# Side-chain swaps in a minibinder against LSm8

The target was the eukaryotic U6 snRNA-associated Sm-like protein LSm8, a subunit of the protein ring that binds spliceosomal U6 RNA. Its site comprised several β-strands, neighbouring helices and loops, and the C-terminal tail.

Target sequence: MSQLMSYVDRRVSVIMNDGRLVVGTLRGLDQMTNIIMQACQERIFSEDDGVEVVNLGLYLIRGDNIAVVGLIDEEADKELDLDALRGEPLTPLTH

The starting 94-residue minibinder: GLKTVEEIVELFDDDSPEFKELKKKIKKNKDNPLKQLQILLQFLKDNPDDPVAKKIKEFIGVENGILNFTFVIIEKDENGKFILRLQSPKELSQ

Structure prediction before any mutation:
């Protein structure tokens, strides 16, 4: 609660237990660490193609599906060429 | 400062087979920093009572079971490879 509250109104990267990576602006959270984010995009890595971006807009993520929340360096992120990025797809964490 | 997943794990030394296997898996994935992070996350989830796992969680920062104080930065190094750098919130608050 305390440190995550300091991320409100900032762009964050969220890695979920189900293997998704979502980038967006954190707008709020509750006591269960459910979060609401704005201007969200899911970034989908593959070995053969560039990163696929799926725009989600306003997006709610359940706290029990969150593994990591981290601030994004927006200047470094702007310089990424997502079309040139390759990587193994993220996989779900096992229960 | 900013550290890779491999640099974070190398801060710790432990004899447990699970931790030695973690180090091995991370080294095998030098070119895939998001995979390295998922390997670490899986180790922490699988070994909640392991003393080294508890130390790593304290270093990174954990709130409600979430590693929520880590900065996640994806950038190119001088050789054009993508790297992920993490920063512990505790280092920011000092």
């Amino acid at each position: 609660m305390s440190q995550l509250m300091s991320y409100v109104d900032r762009r964050v990267s969220v890695i979920m237990n189900d293997g998704r990576l979502v980038v967006g602006t954190l707008r709020g959270l509750d006591q269960m660490t459910n979060i609401i984010m704005q201007a969200c995009q899911e970034r989908i890595f593959s070995e053969d193609d560039g990163v696929e971006v799926v725009n989600l807009g306003l997006y709610l993520i359940r706290g029990d599906n969150i593994a990591v929340v981290g601030l994004i360096d927006e200047e470094a992120d702007k310089e990424l060429d997502l079309d040139a990025l390759r990587g193994e797809p993220l996989t779900p964490l096992t229960h | 400062g900013l550290k890779t997943v491999e640099e974070i794990v190398e801060l710790f030394d432990d004899d447990s087979p699970e931790f030695k296997e973690l180090k091995k898996k991370i080294k095998k994935n030098k070119d895939n920093p998001l995979k390295q992070l998922q390997i670490l996350l899986q180790f922490l989830k699988d070994n909640p009572d392991d003393p080294v796992a508890k130390k790593i969680k304290e270093f990174i920062g954990v709130e409600n079971g979430i590693l929520n104080f880590t900065f996640v930065i994806i950038e190119k190094d001088e050789n054009g490879k993508f790297i992920l750098r993490l920063q512990s919130p505790k280092e920011l608050s000092q």

Every structure, and every gain, loss or tie described here, was computed rather than measured. Each mutant carried one swap in the binder and was compared with the parent, the best design up to that point.

## F to Y at position 82

With F swapped to Y at position 82, the binder was predicted to be an essentially unchanged partner for LSm8. On the binder's second strand, phenylalanine rested against target L85, and tyrosine also reached target L80. The extra contact brought no clear advantage, so F82 stayed.

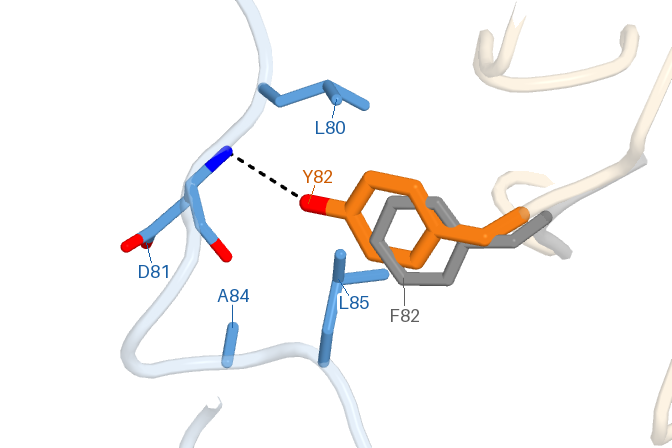
F (gray) to Y (orange) at position 82, with target L80, D81, A84 and L85 in blue. Dashes in these pictures mark polar contacts in a single prediction; the description keeps to bonds found in a majority of the models.

## I to T at position 66

Affinity after swapping I to T at position 66 was estimated to be lower than the parent's. This loop isoleucine lay against T33 and I66 of the target. The mutant could not be placed reliably, but smaller, more polar threonine may have weakened a hydrophobic contact.

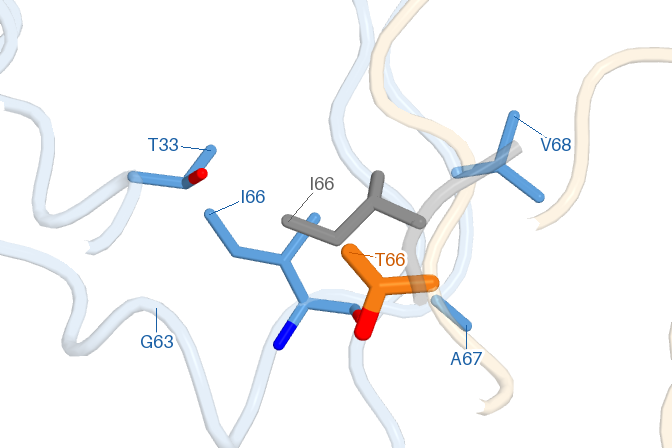
I to T at position 66, near target T33, I66 and V68.

## L to W at position 37

The L to W mutant at position 37, set against the parent, was modelled as a weaker binder. Leucine, in the binder's third helix, only grazed target I15 and V68. No trustworthy arrangement emerged with tryptophan, whose bulky ring perhaps lacked room.

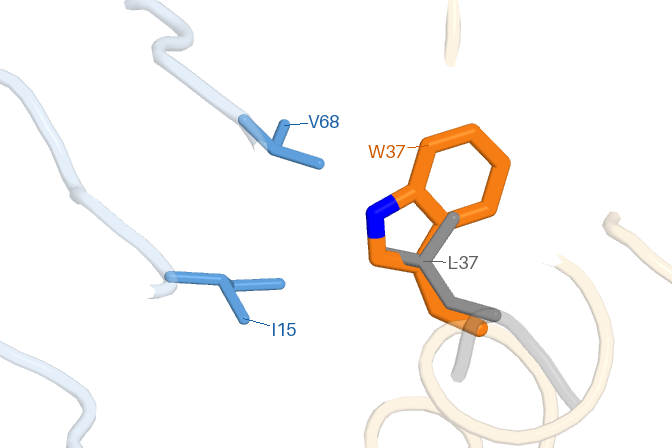
L to W at position 37, beside target I15 and V68.

## L to E at position 34

Against the target, the L to E form at position 34 was predicted to perform worse than the parent. Leucine reached from the third helix into a hydrophobic patch of target L21, F45 and L90. The mutant's placement was uncertain, though burying a carboxylate there would probably be costly.

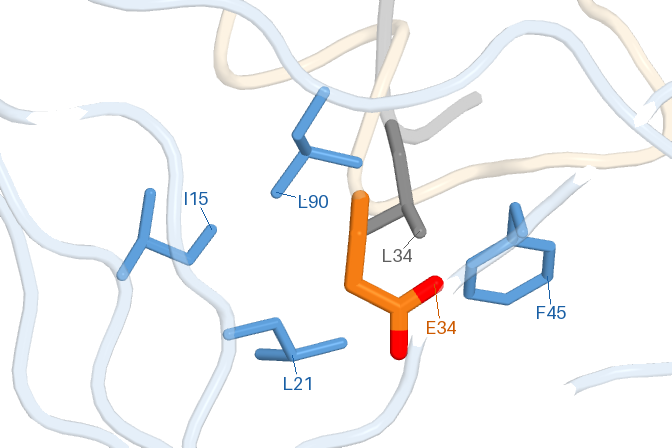
L to E at position 34, with target L21, F45 and L90.

## F to V at position 69

Swapping F to V at position 69 left the binder about as tight a partner in the prediction. The loop phenylalanine brushed target Y7 and V69, whereas valine hydrogen-bonded to both through its backbone. Binder N64 lost its hydrogen bond to target T33, and binder F71 shifted from target L71 to D73. The ring seemed dispensable, but the parent was retained.

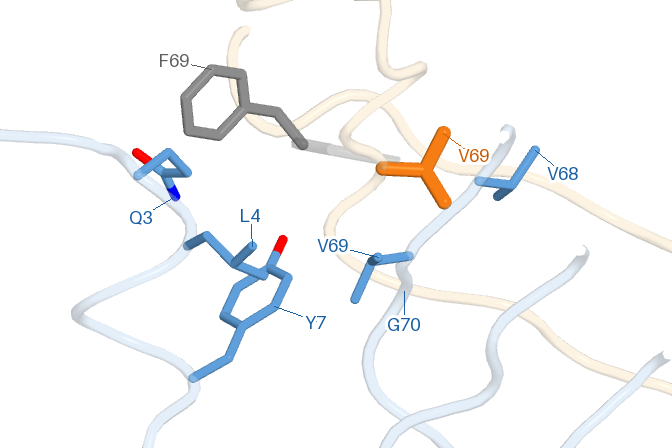
F to V at position 69, near target Y7, V68 and V69.

## G to P at position 65

The estimated affinity of the G to P mutant at position 65 fell below the parent's. This loop glycine had no lasting contact with the target, and the proline form could not be positioned with confidence. Contacts did not explain the loss; proline may have prevented a backbone shape the loop needed.

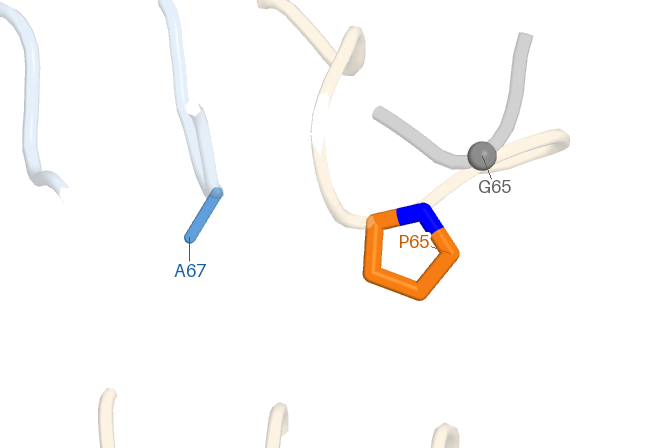
G to P at position 65, overlaid on the parent's pose beside target A67.

## I to F at position 74

Compared with the parent, the I to F mutant at position 74 was predicted to be a far stronger binder. On the binder's first strand, isoleucine had touched target L80. Phenylalanine met target L21 instead, and binder I66 gained contact with target V69. The larger ring plausibly reached the hydrophobic face of the target's sheet more easily. This mutant became the parent.

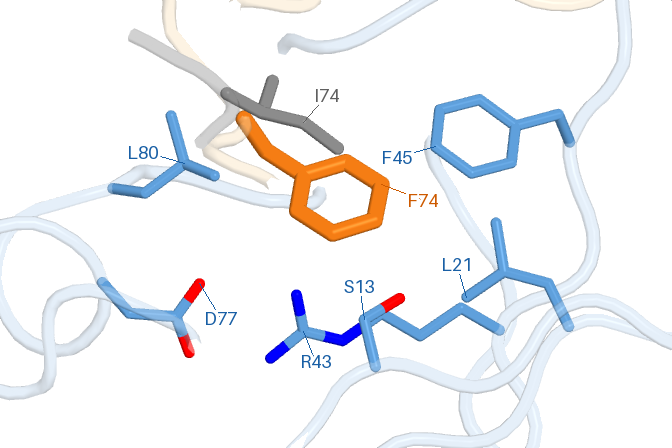
I to F at position 74, among target L21, R43, F45 and L80.

## I to Q at position 73

The I to Q form at position 73 performed on a par with the parent in the calculations. This first-strand isoleucine leaned on target D73, while glutamine only skimmed target D73 and A76. Binder F71 picked up target D73, but binder E63 and N68 lost contacts near the target's N-terminus. The swap was not kept.

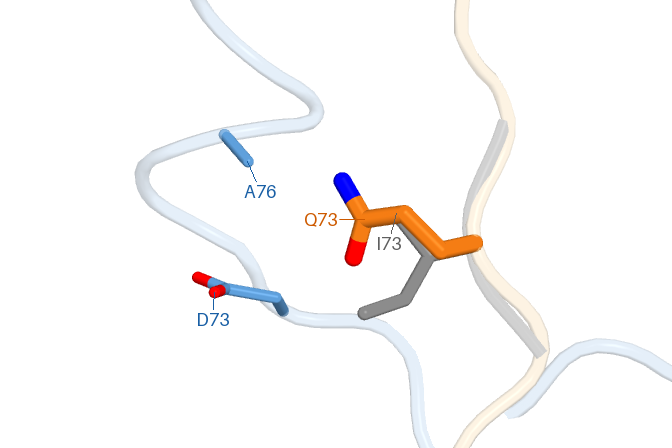
I to Q at position 73, beside target D73 and A76.

## K to R at position 45

With K changed to R at position 45, the binder was expected to hold LSm8 about as tightly as before. The third-helix lysine lay against target H95; arginine instead touched target L93 and hydrogen-bonded to target N17. Despite further contacts from binder Q38 and T70, either long, basic side chain seemed to serve, and K45 stayed.

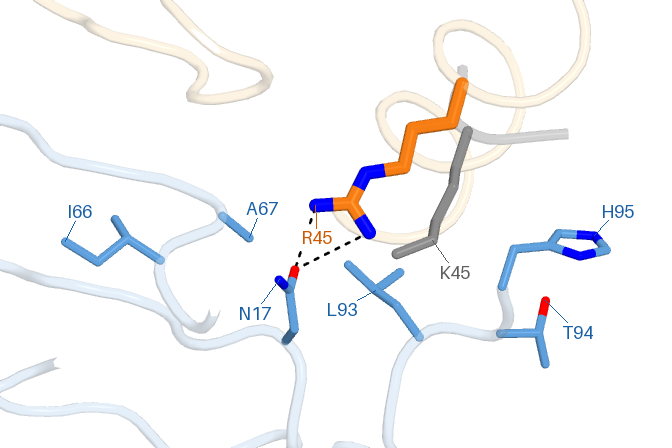
K to R at position 45, with target N17, L93 and H95.

## E to W at position 63

The E to W mutant at position 63 had a lower computed affinity than the parent. The loop glutamate touched target S2 and L4, hydrogen-bonding to S2 and to the backbone of Q3 and L4. Tryptophan lay against target S2 and T33 without those bonds, and binder N68 lost target L4, although binder F74 gained target L80. A carboxylate suits the exposed backbone amides at the start of a helix, which probably favored glutamate.

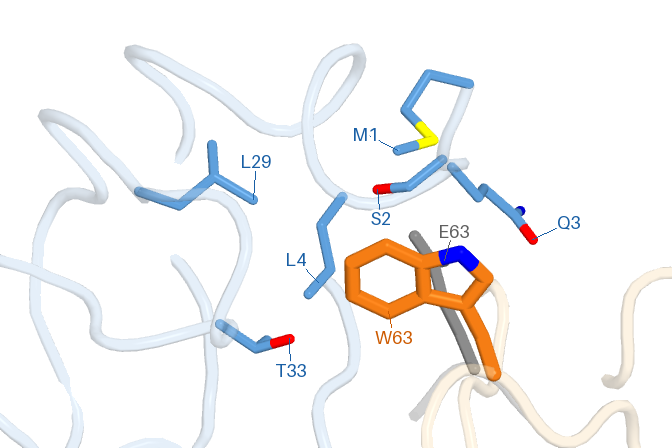
E to W at position 63, near target S2, Q3, L4 and T33.

## I to R at position 66

Set against the parent, the I to R mutant at position 66 was modelled as a far weaker binder. Isoleucine contacted target T33, I66, V68 and V69, and arginine kept only T33 and I66. Binder E63, L67 and N68 also shed contacts, while F74 gained target L80. Together with the threonine result, this suggested that the position needed a hydrophobic side chain.

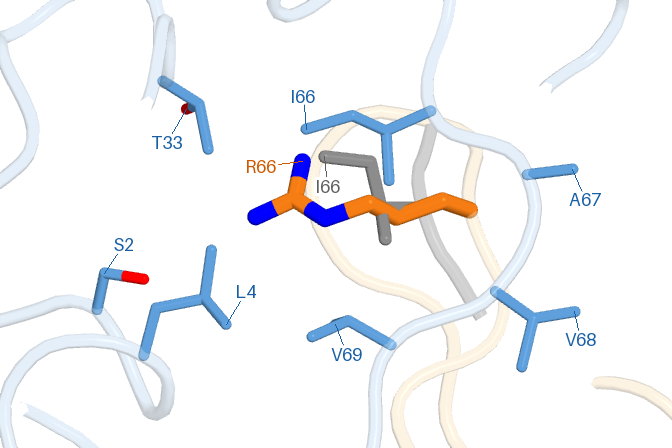
I to R at position 66, among target T33, I66, V68 and V69.

## K to Q at position 76

Against LSm8, the K to Q form at position 76 was predicted to outperform the parent. Lysine, on the first strand, scarcely reached target L80, A84 and L85. Glutamine settled against target L80, D81 and L85 and hydrogen-bonded to the D81 backbone, while binder F74 gained target L80. The neutral amide's closer fit apparently outweighed contacts lost by binder E63 and N68, and Q76 was carried forward.

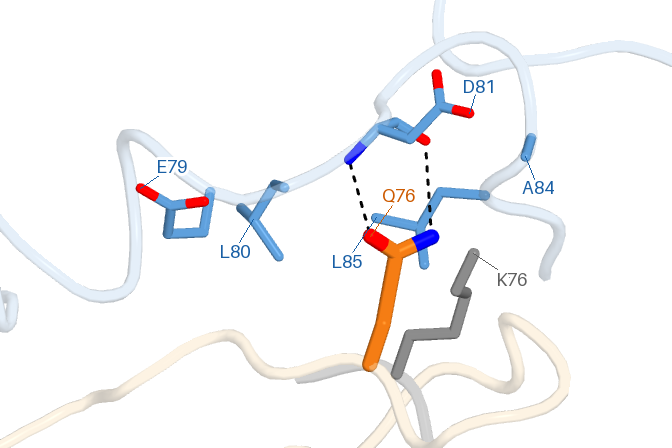
K to Q at position 76, with target L80, D81, A84 and L85.

## N to K at position 32

Swapping N to K at position 32 gave the target a partner of much the same predicted strength. The loop asparagine touched target E88, and lysine added a salt bridge to it. Such pairs often earn little when water competes for the charges, as may have happened here. N32 remained.

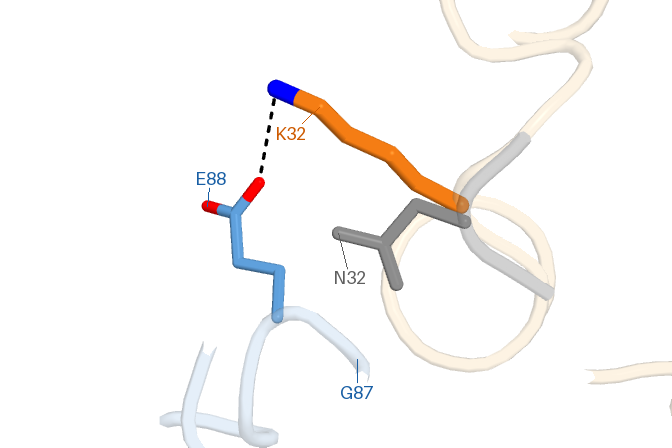
N to K at position 32, beside target G87 and E88.

## L to I at position 34

Affinity for the L to I mutant at position 34 was estimated to be below the parent's. Both isomers contacted target L21, F45 and L90, although binder Q38 no longer rested against target T91. Since glutamate had also lost here, the patch seemed to favor leucine's shape as well as its hydrophobicity. A β-branched side chain may also have suited the helix less well.

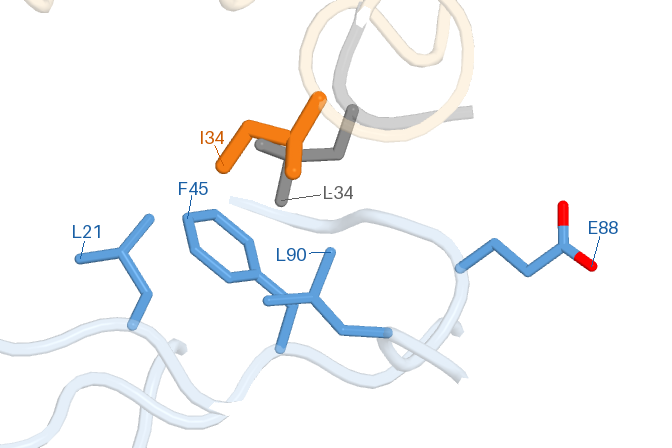
L to I at position 34, with target L21, F45 and L90.

## K to R at position 35

The K to R mutant at position 35 was predicted to bind about as well as the parent. The third-helix lysine formed a salt bridge with target E88, whereas arginine only brushed target E88 and T91. As at position 32, pairing with this glutamate appeared to matter little. K35 was retained.

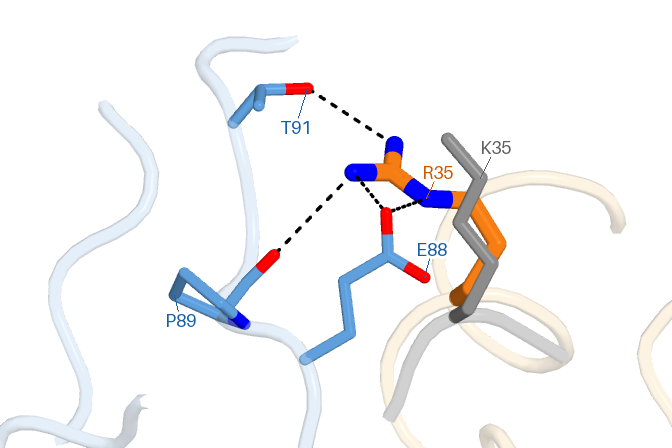
K to R at position 35, near target E88, P89 and T91.

## N to V at position 68

In the calculations, the N to V form at position 68 performed far better than the parent. The loop asparagine made only glancing contact with target Q3, L4 and V69, while valine nestled against target Q3 and Y7. Binder E63 and N64 gained hydrogen bonds to the backbones of target L4 and Q31, respectively, though binder I66 lost target V69. A compact nonpolar group may have seated the loop better against the target's first helix. This mutant became the parent.

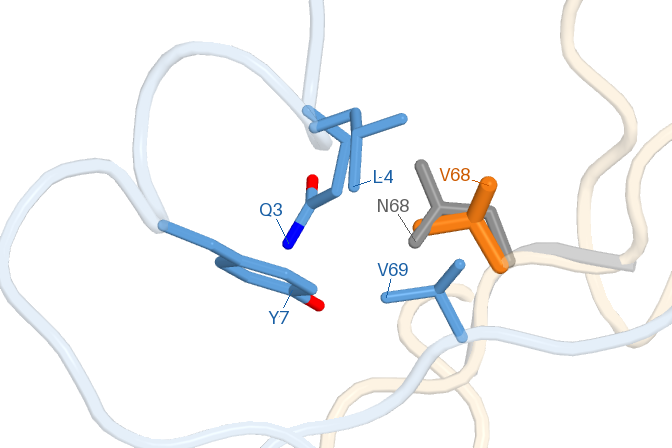
N to V at position 68, among target Q3, L4, Y7 and V69.

## L to V at position 41

With L swapped to V at position 41, the binder's expected grip on LSm8 was about the same. The third-helix leucine spanned target V68 and L93, and the shorter valine kept only L93. Binder L37 took up contact with target V68, perhaps compensating, while contacts along the target's tail were reshuffled. L41 stayed.

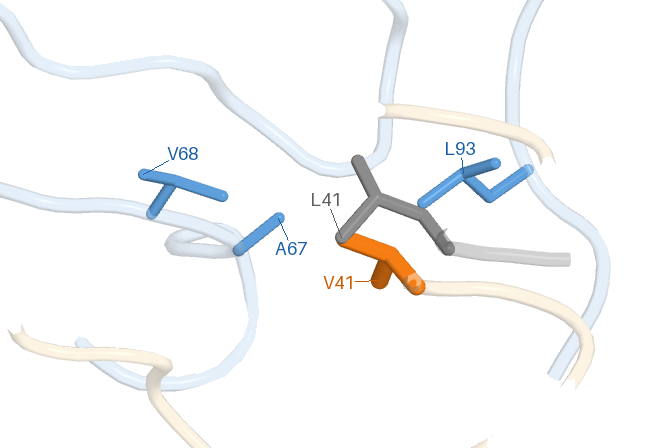
L to V at position 41, with target A67, V68 and L93.

## The resulting design

The best design combined I to F at position 74, K to Q at position 76 and N to V at position 68. It was predicted to bind far better than the starting design, and its interface was modelled with confidence.

Final sequence: GLKTVEEIVELFDDDSPEFKELKKKIKKNKDNPLKQLQILLQFLKDNPDDPVAKKIKEFIGVENGILVFTFVIFEQDENGKFILRLQSPKELSQ

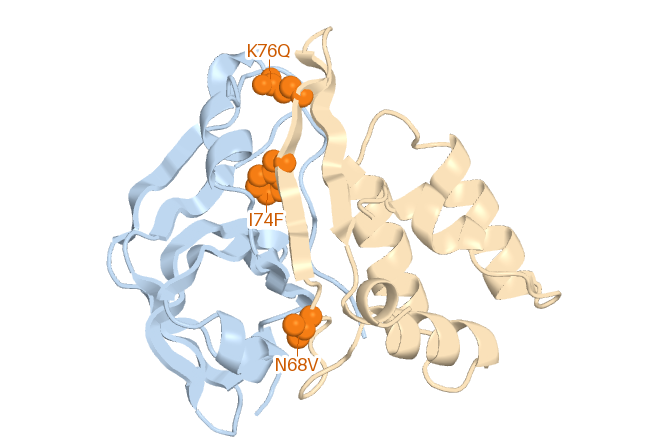
The final complex, with the target pale blue, the binder pale orange and the swapped side chains as orange spheres.

## What LSm8 asked of a binder

The predictions favored an interface spread over the binder's third helix, loop and strands. In the helix, leucine suited position 34, facing target L21, F45 and L90, while binder Q38 and Q42 hydrogen-bonded to the target's tail. In the loop, they favored a hydrogen-bond acceptor at 63, glycine at 65, hydrophobic isoleucine at 66 and compact valine at 68. The backbones of binder L67, F69, T70 and V72 paired with a target strand. Further along, an aromatic ring at 74 met target L21, V23, R43 and L80, and a neutral amide at 76 reached the backbone of target D81.

The predictions disfavored charge or β-branching at binder position 34, great bulk at 37, tryptophan at 63, proline at 65, and polar or charged groups at 66. The swaps tried at 32, 35, 41, 45, 69, 73 and 82 were tolerated without benefit, so an added contact or salt bridge was not by itself enough to raise predicted affinity.